Side-chain substitutions in a nanobody designed against an Acetobacteraceae helix-turn-helix protein

The site on this helix-turn-helix domain-containing protein from Acetobacteraceae posed a problem of mixed chemistry. Its largely helical surface placed leucine and isoleucine side chains among glutamates, glutamines and basic residues. A binder had to cover nonpolar surface while leaving the neighbouring polar groups with hydrogen-bond partners or access to water. All structures and binding outcomes described here were computed, not measured.

Target sequence: MTASTPPRRGAPARPPAKLLTIRQTAEILSVCDKTVRRLIAAEVLRALRVGRSLRVSEADLQVYLARCREGDTHVR

Starting nanobody (VHH) sequence: QVQLVETGGGLVQAGGSLRLSCATSGFTFSLRRMGWYRQAPGKERELVASINVFGKANYADSVKGRFTISRDNAKNTISLEMNSLKPDDTAVYYCNINAFRGSDGSNWGQGTQVTVSS

Predicted starting complex, target first:
Amino acid sequence: MTASTPPRRGAPARPPAKLLTIRQTAEILSVCDKTVRRLIAAEVLRALRVGRSLRVSEADLQVYLARCREGDTHVR
Amino acid sequence: QVQLVETGGGLVQAGGSLRLSCATSGFTFSLRRMGWYRQAPGKERELVASINVFGKANYADSVKGRFTISRDNAKNTISLEMNSLKPDDTAVYYCNINAFRGSDGSNWGQGTQVTVSS
Repeated sequence: MTASTPPRRGAPARPPAKLLTIRQTAEILSVCDKTVRRLIAAEVLRALRVGRSLRVSEADLQVYLARCREGDTHVR
Repeated sequence: QVQLVETGGGLVQAGGSLRLSCATSGFTFSLRRMGWYRQAPGKERELVASINVFGKANYADSVKGRFTISRDNAKNTISLEMNSLKPDDTAVYYCNINAFRGSDGSNWGQGTQVTVSS
């Protein structure tokens, strides 16, 4: 639970998304961090900026994986 | 809490087939590499097959060509189709998260017994 504004969990209409680091995302996809950053830069994998760091929500990672199953996008 | 429930085991003649199923809950299934393991009496548990988040499978040499792992992300299940069964395949079979580091996969189900008679 974050201590910032808003201080309570009910402020957003939906619950907070579970966020992954670049490293955690790379481990799930079995690639290096650089490949994850390339996917984000190409807008194939959606990401959020948190301070100076990039984060990937589990929901956005699931969308990416669903596209890979359809044959639209592949990780090298 | 992670839960893993294995089903589909039984007694089968050599050369026969079985299909195992694993129902999972308590984790984000589609984001985990999964595995089937087996443990025969007096032996260590061994990885038999794994399937990554893309659906790509890997197999132990002893079962390659005879076993097929699959996953269903909509149902949060994995399956193991076992063909051309041999007495050496007799074991308790378990499913789990196939983690290469960390403590993911430290929770085991009861397993399902597969017995292959000559």

Residues were numbered sequentially along each chain, not by an antibody scheme. In the starting model, the binder reached the target through all three complementarity-determining regions (CDRs), using Thr28, Ser30 and Leu31 in CDR1, Val53 and Phe54 in CDR2, and Arg101 in CDR3. Each candidate was made by mutating the best binder so far, the incumbent, and was then compared with it. Mutations were carried forward only when a candidate replaced the incumbent.

(1) Val53→Ala shortened a CDR2 side chain that rested against target Ile28 and Leu65. The candidate scored far below the starting design. No reliable binding pose emerged, so its contacts could not be assigned. Alanine was probably too small to cover the nonpolar surface that valine had reached.

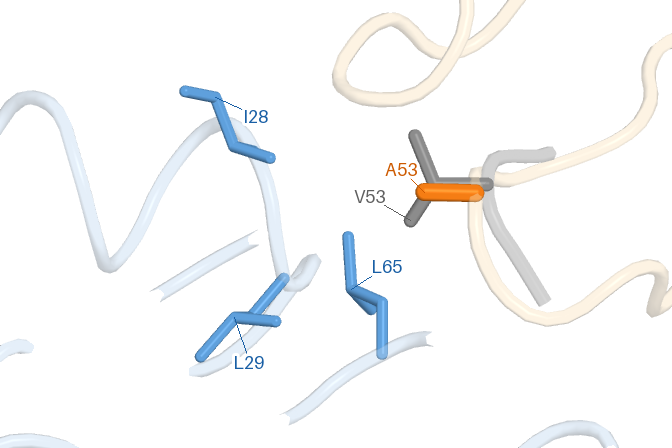
Binder Val53→Ala is shown with the old side chain in gray, the new one in orange, and target Ile28, Leu29 and Leu65 in blue. Here and below, any dashes link polar atoms that lie close in one sampled model; a bond that most other predictions lack is treated as absent in the text.

(2) Leu31→Met changed the CDR1 residue lying against target Glu58, Leu61 and Gln62. Predicted binding was much weaker, and the nanobody could not be placed with confidence. Methionine is also nonpolar and similar in size, which suggested that its flexible, unbranched shape suited this helix face poorly.

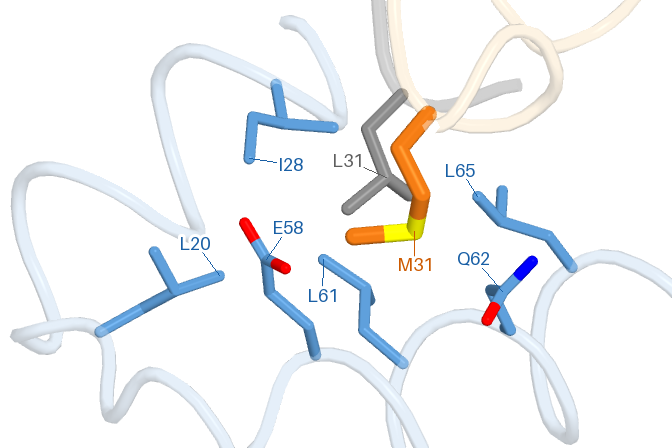
Binder Leu31→Met is shown among target Leu20, Ile28, Glu58, Leu61, Gln62 and Leu65.

(3) Ser30→Arg/Phe54→Val replaced a serine hydrogen-bonded to target Gln62 and a ring that touched target Leu29, Leu65, Cys68 and Val75. The pair ranked far lower than the incumbent, and its position on the target was uncertain. Arginine may have been too long for the serine's hydrogen bond, or valine too small for the ring's patch, but the effects could not be separated.

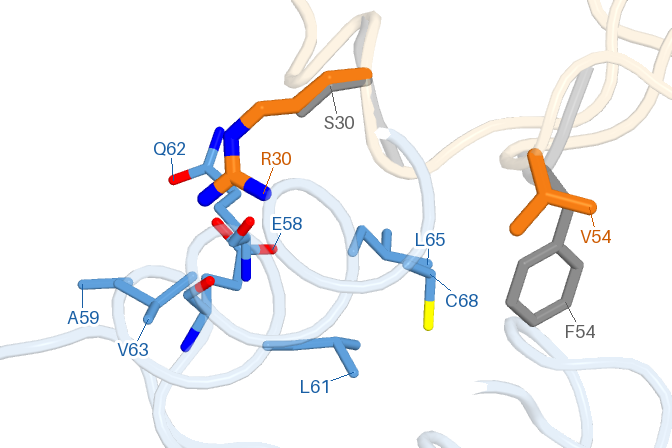
Binder Ser30→Arg/Phe54→Val is overlaid on the incumbent's pose near target Glu58, Gln62, Leu65 and Cys68.

(4) Leu31→Glu/Arg101→Ser altered the leucine beside target Glu58, Leu61 and Gln62, along with an arginine that formed a salt bridge to target Glu27 while lying near the like-charged target Arg23. The combination was predicted to destabilize the complex greatly and gave no dependable pose. A carboxylate pressed against target Leu61 and Glu58 was a plausible cause, through loss of hydration and charge repulsion, although it was not tested alone.

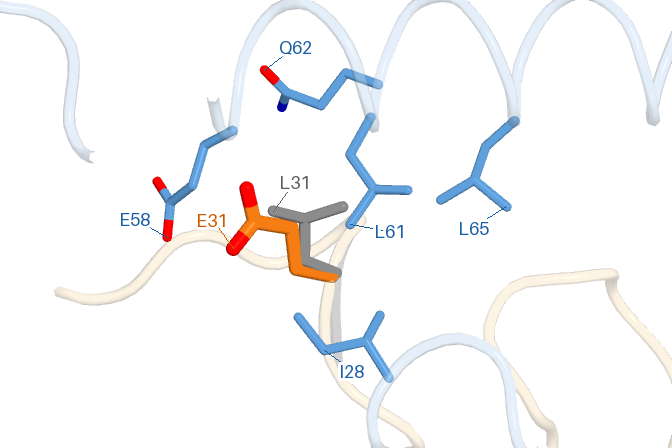
Binder Leu31→Glu is overlaid on the incumbent's pose beside target Glu58, Leu61, Gln62 and Leu65.

(5) Thr28→Lys exchanged a CDR1 residue that hydrogen-bonded to target Glu58. By the model, this candidate was far less likely to bind, and its orientation was unresolved. Although lysine complements glutamate in charge, its length may have prevented the close approach made by threonine.

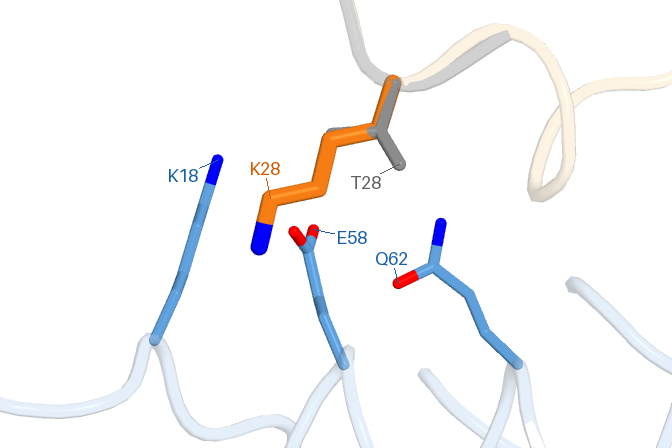
Binder Thr28→Lys is superimposed on the incumbent's pose with target Lys18, Glu58 and Gln62.

(6) Val53→Ile/Phe54→Gly enlarged the residue touching target Ile28 and Leu65 and removed the ring touching target Leu29, Leu65, Cys68 and Val75. The candidate scored far below the incumbent and had no well-defined pose. Glycine may have left nonpolar surface uncovered and loosened CDR2, though a cost from isoleucine could not be excluded.

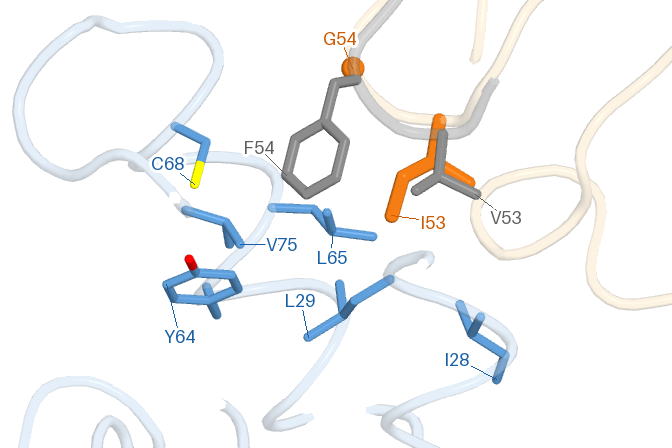
Binder Val53→Ile/Phe54→Gly is overlaid on the incumbent's pose near target Ile28, Leu29, Leu65, Cys68 and Val75.

(7) Leu31→Ile/Arg101→Gly moved the branch point of the side chain against target Glu58, Leu61 and Gln62, and removed the arginine near target Glu27 and Arg23. Predicted binding was essentially unchanged, so the incumbent was retained. Binder Ile31 kept the leucine's contacts and also reached target Leu65, whereas Gly101 made no persistent contact. Either both mutations were nearly neutral, or the added packing offset the lost salt bridge.

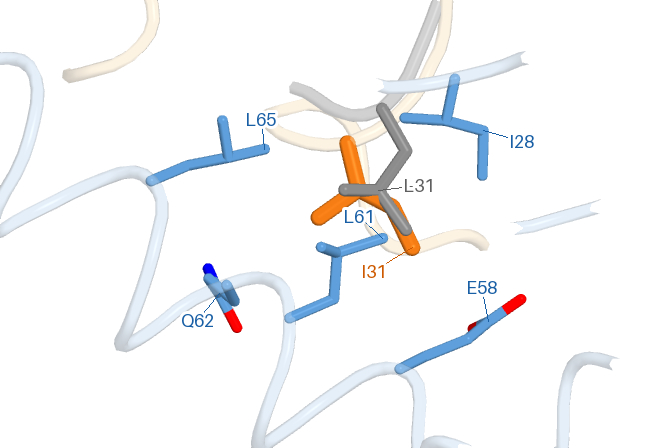
Binder Leu31→Ile is shown with target Ile28, Glu58, Leu61, Gln62 and Leu65.

(8) Val53→Phe/Phe54→Leu put a ring at the position facing target Ile28 and Leu65, and an aliphatic chain at the one facing target Leu29, Leu65, Cys68 and Val75. It ranked far lower, and no trustworthy complex was obtained. Both residues remained hydrophobic, so the placement of bulk along CDR2 seemed to matter.

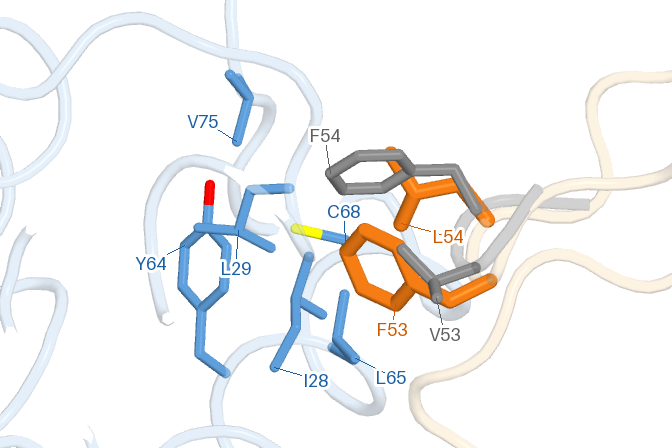
Binder Val53→Phe/Phe54→Leu is superimposed on the incumbent's pose with target Ile28, Leu29, Leu65, Cys68 and Val75.

(9) Leu31→Phe introduced a ring where leucine met target Glu58, Leu61 and Gln62. The candidate ranked about level with the incumbent and was not adopted. The ring kept those contacts and added target Ile28 and Leu65. Elsewhere, binder Thr28 lost its hydrogen bond to target Glu58, Val53 its contact with target Ile28, and Arg101 its salt bridge to target Glu27. Broader local packing apparently came at the expense of the surrounding fit.

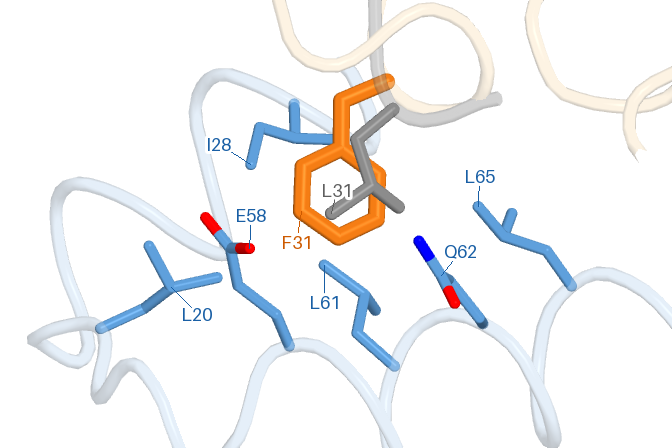
Binder Leu31→Phe is shown among target Leu20, Ile28, Glu58, Leu61, Gln62 and Leu65.

(10) Arg101→His placed a shorter, mostly neutral side chain where arginine paired with target Glu27 near target Arg23. It scored about the same, and the starting design remained the incumbent. Histidine formed no lasting contact with the target. The salt bridge therefore seemed to offer little net benefit, perhaps because the nearby positive charge opposed it.

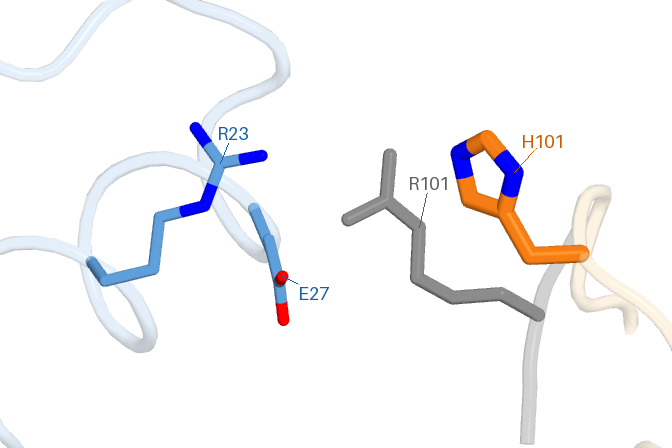
Binder Arg101→His is shown with target Arg23 and Glu27.

(11) Ser30→Tyr/Phe54→Tyr enlarged the hydrogen-bond partner of target Gln62 and added a hydroxyl to the ring against target Leu29, Leu65, Cys68 and Val75. Predicted binding was far weaker, with no settled arrangement of the chains. Crowding at binder position 30 or burial of a polar group at position 54 could each have contributed.

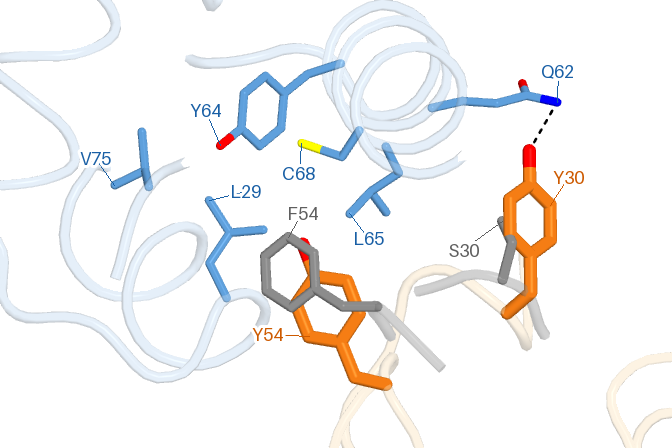
Binder Ser30→Tyr/Phe54→Tyr is shown near target Leu29, Gln62, Leu65, Cys68 and Val75.

(12) Phe54→Ile changed only the ring that contacted target Leu29, Leu65, Cys68 and Val75. The mutation was predicted to destabilize the complex, and the pose became uncertain. A shorter, branched side chain probably could not match the reach and flat face of phenylalanine.

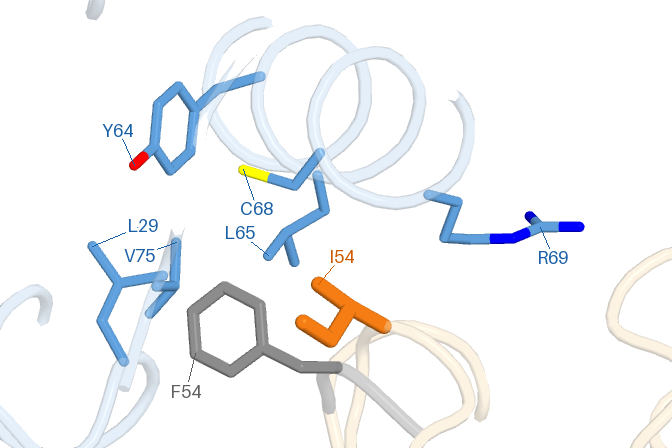
Binder Phe54→Ile is shown with target Leu29, Tyr64, Leu65, Cys68, Arg69 and Val75.

(13) Leu31→Ile/Ser103→Glu altered the leucine against target Glu58, Leu61 and Gln62, together with a CDR3 serine that had no consistent target contact. The candidate ranked far higher and became the incumbent, carrying both mutations forward. Binder Ile31 again added target Leu65 to its contacts. Binder Glu103 found no stable partner, but Phe100 in the same loop now lay against target Leu20, Gln24 and Glu27. A repositioned CDR3 may have explained the gain. Neither mutation could be credited alone, since isoleucine had brought no net improvement when paired with Arg101→Gly.

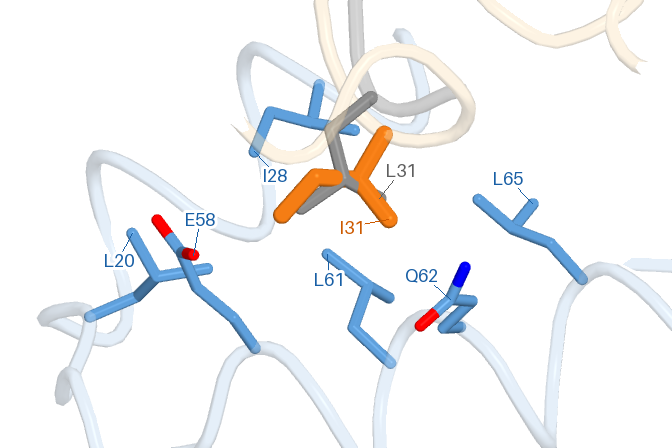
Binder Leu31→Ile is shown among target Leu20, Ile28, Glu58, Leu61, Gln62 and Leu65.

(14) Arg33→Ser/Arg101→Ser replaced a CDR1 arginine that only grazed target Glu27 and a CDR3 arginine that, in this incumbent, no longer engaged the target consistently. The candidate scored above the incumbent and replaced it. Binder Ser33 made marginal contact with target Ile28, while Ser101 formed both backbone and side-chain hydrogen bonds with target Glu27. Binder Glu103 also gained a hydrogen bond to target Gln24. Smaller side chains plausibly let CDR3 settle closer to this helix, although the share of each mutation was unknown.

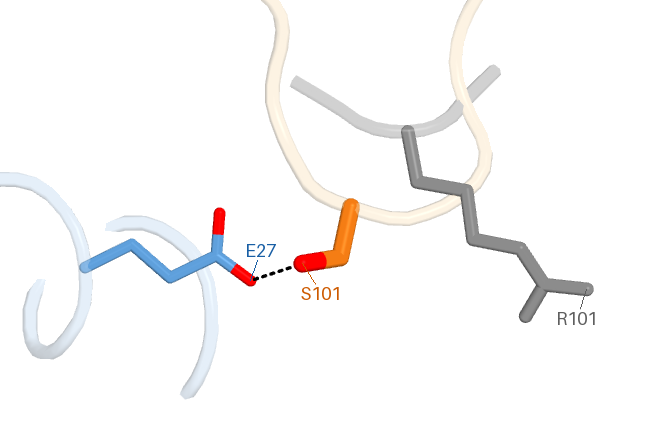
Binder Arg101→Ser is shown with target Glu27.

(15) Phe54→Tyr added a hydroxyl to the CDR2 ring, which now rested on target Leu29 and Leu65. By the model, the candidate was much less likely to bind, and it could not be positioned reliably. The hydroxyl probably crowded this nonpolar patch or was buried without a hydrogen-bond partner.

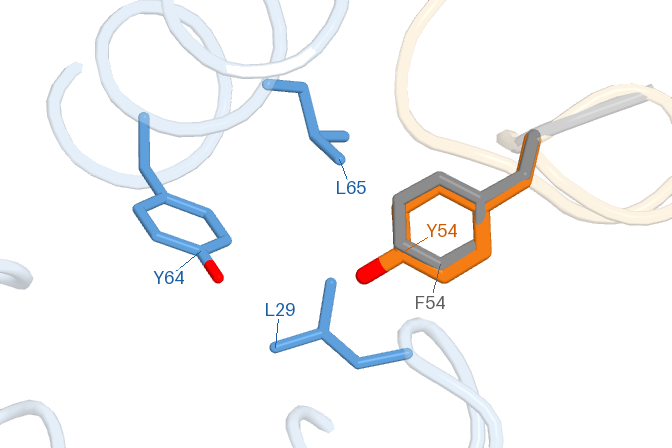
Binder Phe54→Tyr is overlaid on the incumbent's pose beside target Leu29, Tyr64 and Leu65.

(16) Phe100→Leu reduced a CDR3 side chain that touched target Leu20, Gln24, Glu27 and Ile28. The mutation was predicted to stabilize the complex and was carried forward. Leucine touched only target Gln24 and Ile28. Binder Ser101 gained a backbone hydrogen bond to target Gln24, while binder Glu103 lost its bond to that residue. The smaller side chain may have allowed a better backbone fit that outweighed the narrower packing.

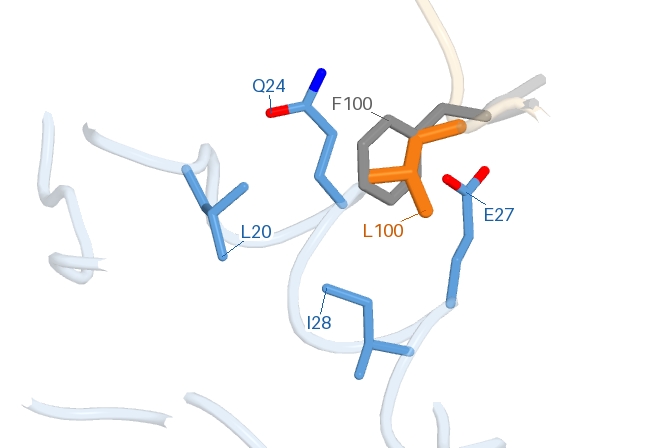
Binder Phe100→Leu is shown with target Leu20, Gln24, Glu27 and Ile28.

(17) Val53→Leu lengthened a residue that lay against target Ile28 and Leu65 and by now also made a backbone hydrogen bond with target Arg69. The candidate ranked lower, leaving the incumbent in place. Leucine kept the nonpolar contacts but not the hydrogen bond, and binder Ile31 lost contact with target Leu61, Gln62 and Leu65. Target Lys18 formed a salt bridge with binder Glu103 but also came near the like-charged binder Arg32. The extra bulk appeared to shift the nanobody and disturb CDR1 packing.

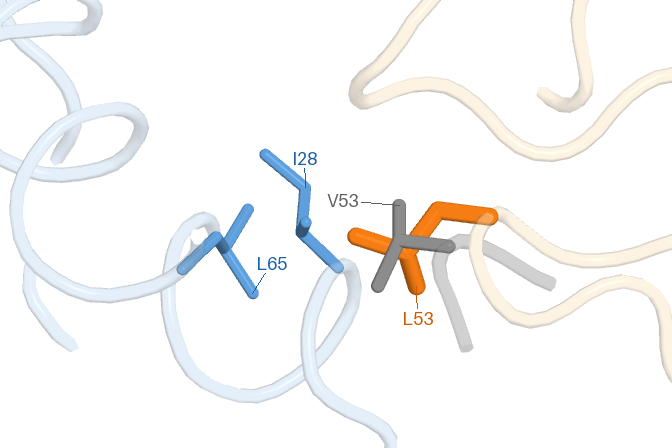
Binder Val53→Leu is shown with target Ile28 and Leu65.

Candidate 16 was the best design overall and carried Leu31→Ile/Arg33→Ser/Phe100→Leu/Arg101→Ser/Ser103→Glu. It ranked far higher than the starting design, and its interface was predicted with confidence.

Final sequence: QVQLVETGGGLVQAGGSLRLSCATSGFTFSIRSMGWYRQAPGKERELVASINVFGKANYADSVKGRFTISRDNAKNTISLEMNSLKPDDTAVYYCNINALSGEDGSNWGQGTQVTVSS

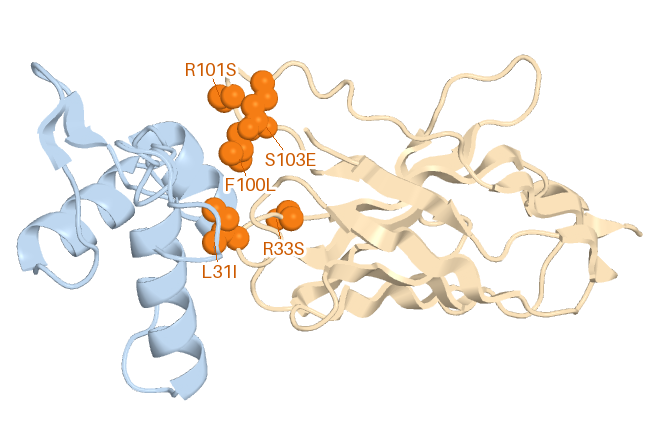
The whole final complex is shown with the target in pale blue, the binder in pale orange, and the side chains that differ from the start as orange spheres.

Taken together, the predictions favored closely fitted nonpolar side chains at binder positions 31, 53 and 54, all meeting target Leu65. Position 31 ended as isoleucine and also accepted leucine or phenylalanine, but not methionine. Position 53 favored valine over both the smaller alanine and the larger leucine, and position 54 favored phenylalanine over isoleucine and tyrosine.

Around this core, the predictions favored short hydrogen-bonding residues: binder Thr28 for target Glu58, Ser30 for target Gln62, and Ser101 for target Glu27 and Gln24. Binder position 100 favored leucine over phenylalanine against target Gln24 and Ile28. Binder Ser33 and Glu103 arrived in favorable pairs of mutations but had little or no direct contact in the final model. The changes to avoid, by the model, were resizing or adding polarity to the CDR2 pair, placing lysine at binder position 28 and, less certainly, placing an acid at position 31 or a bulky residue at position 30.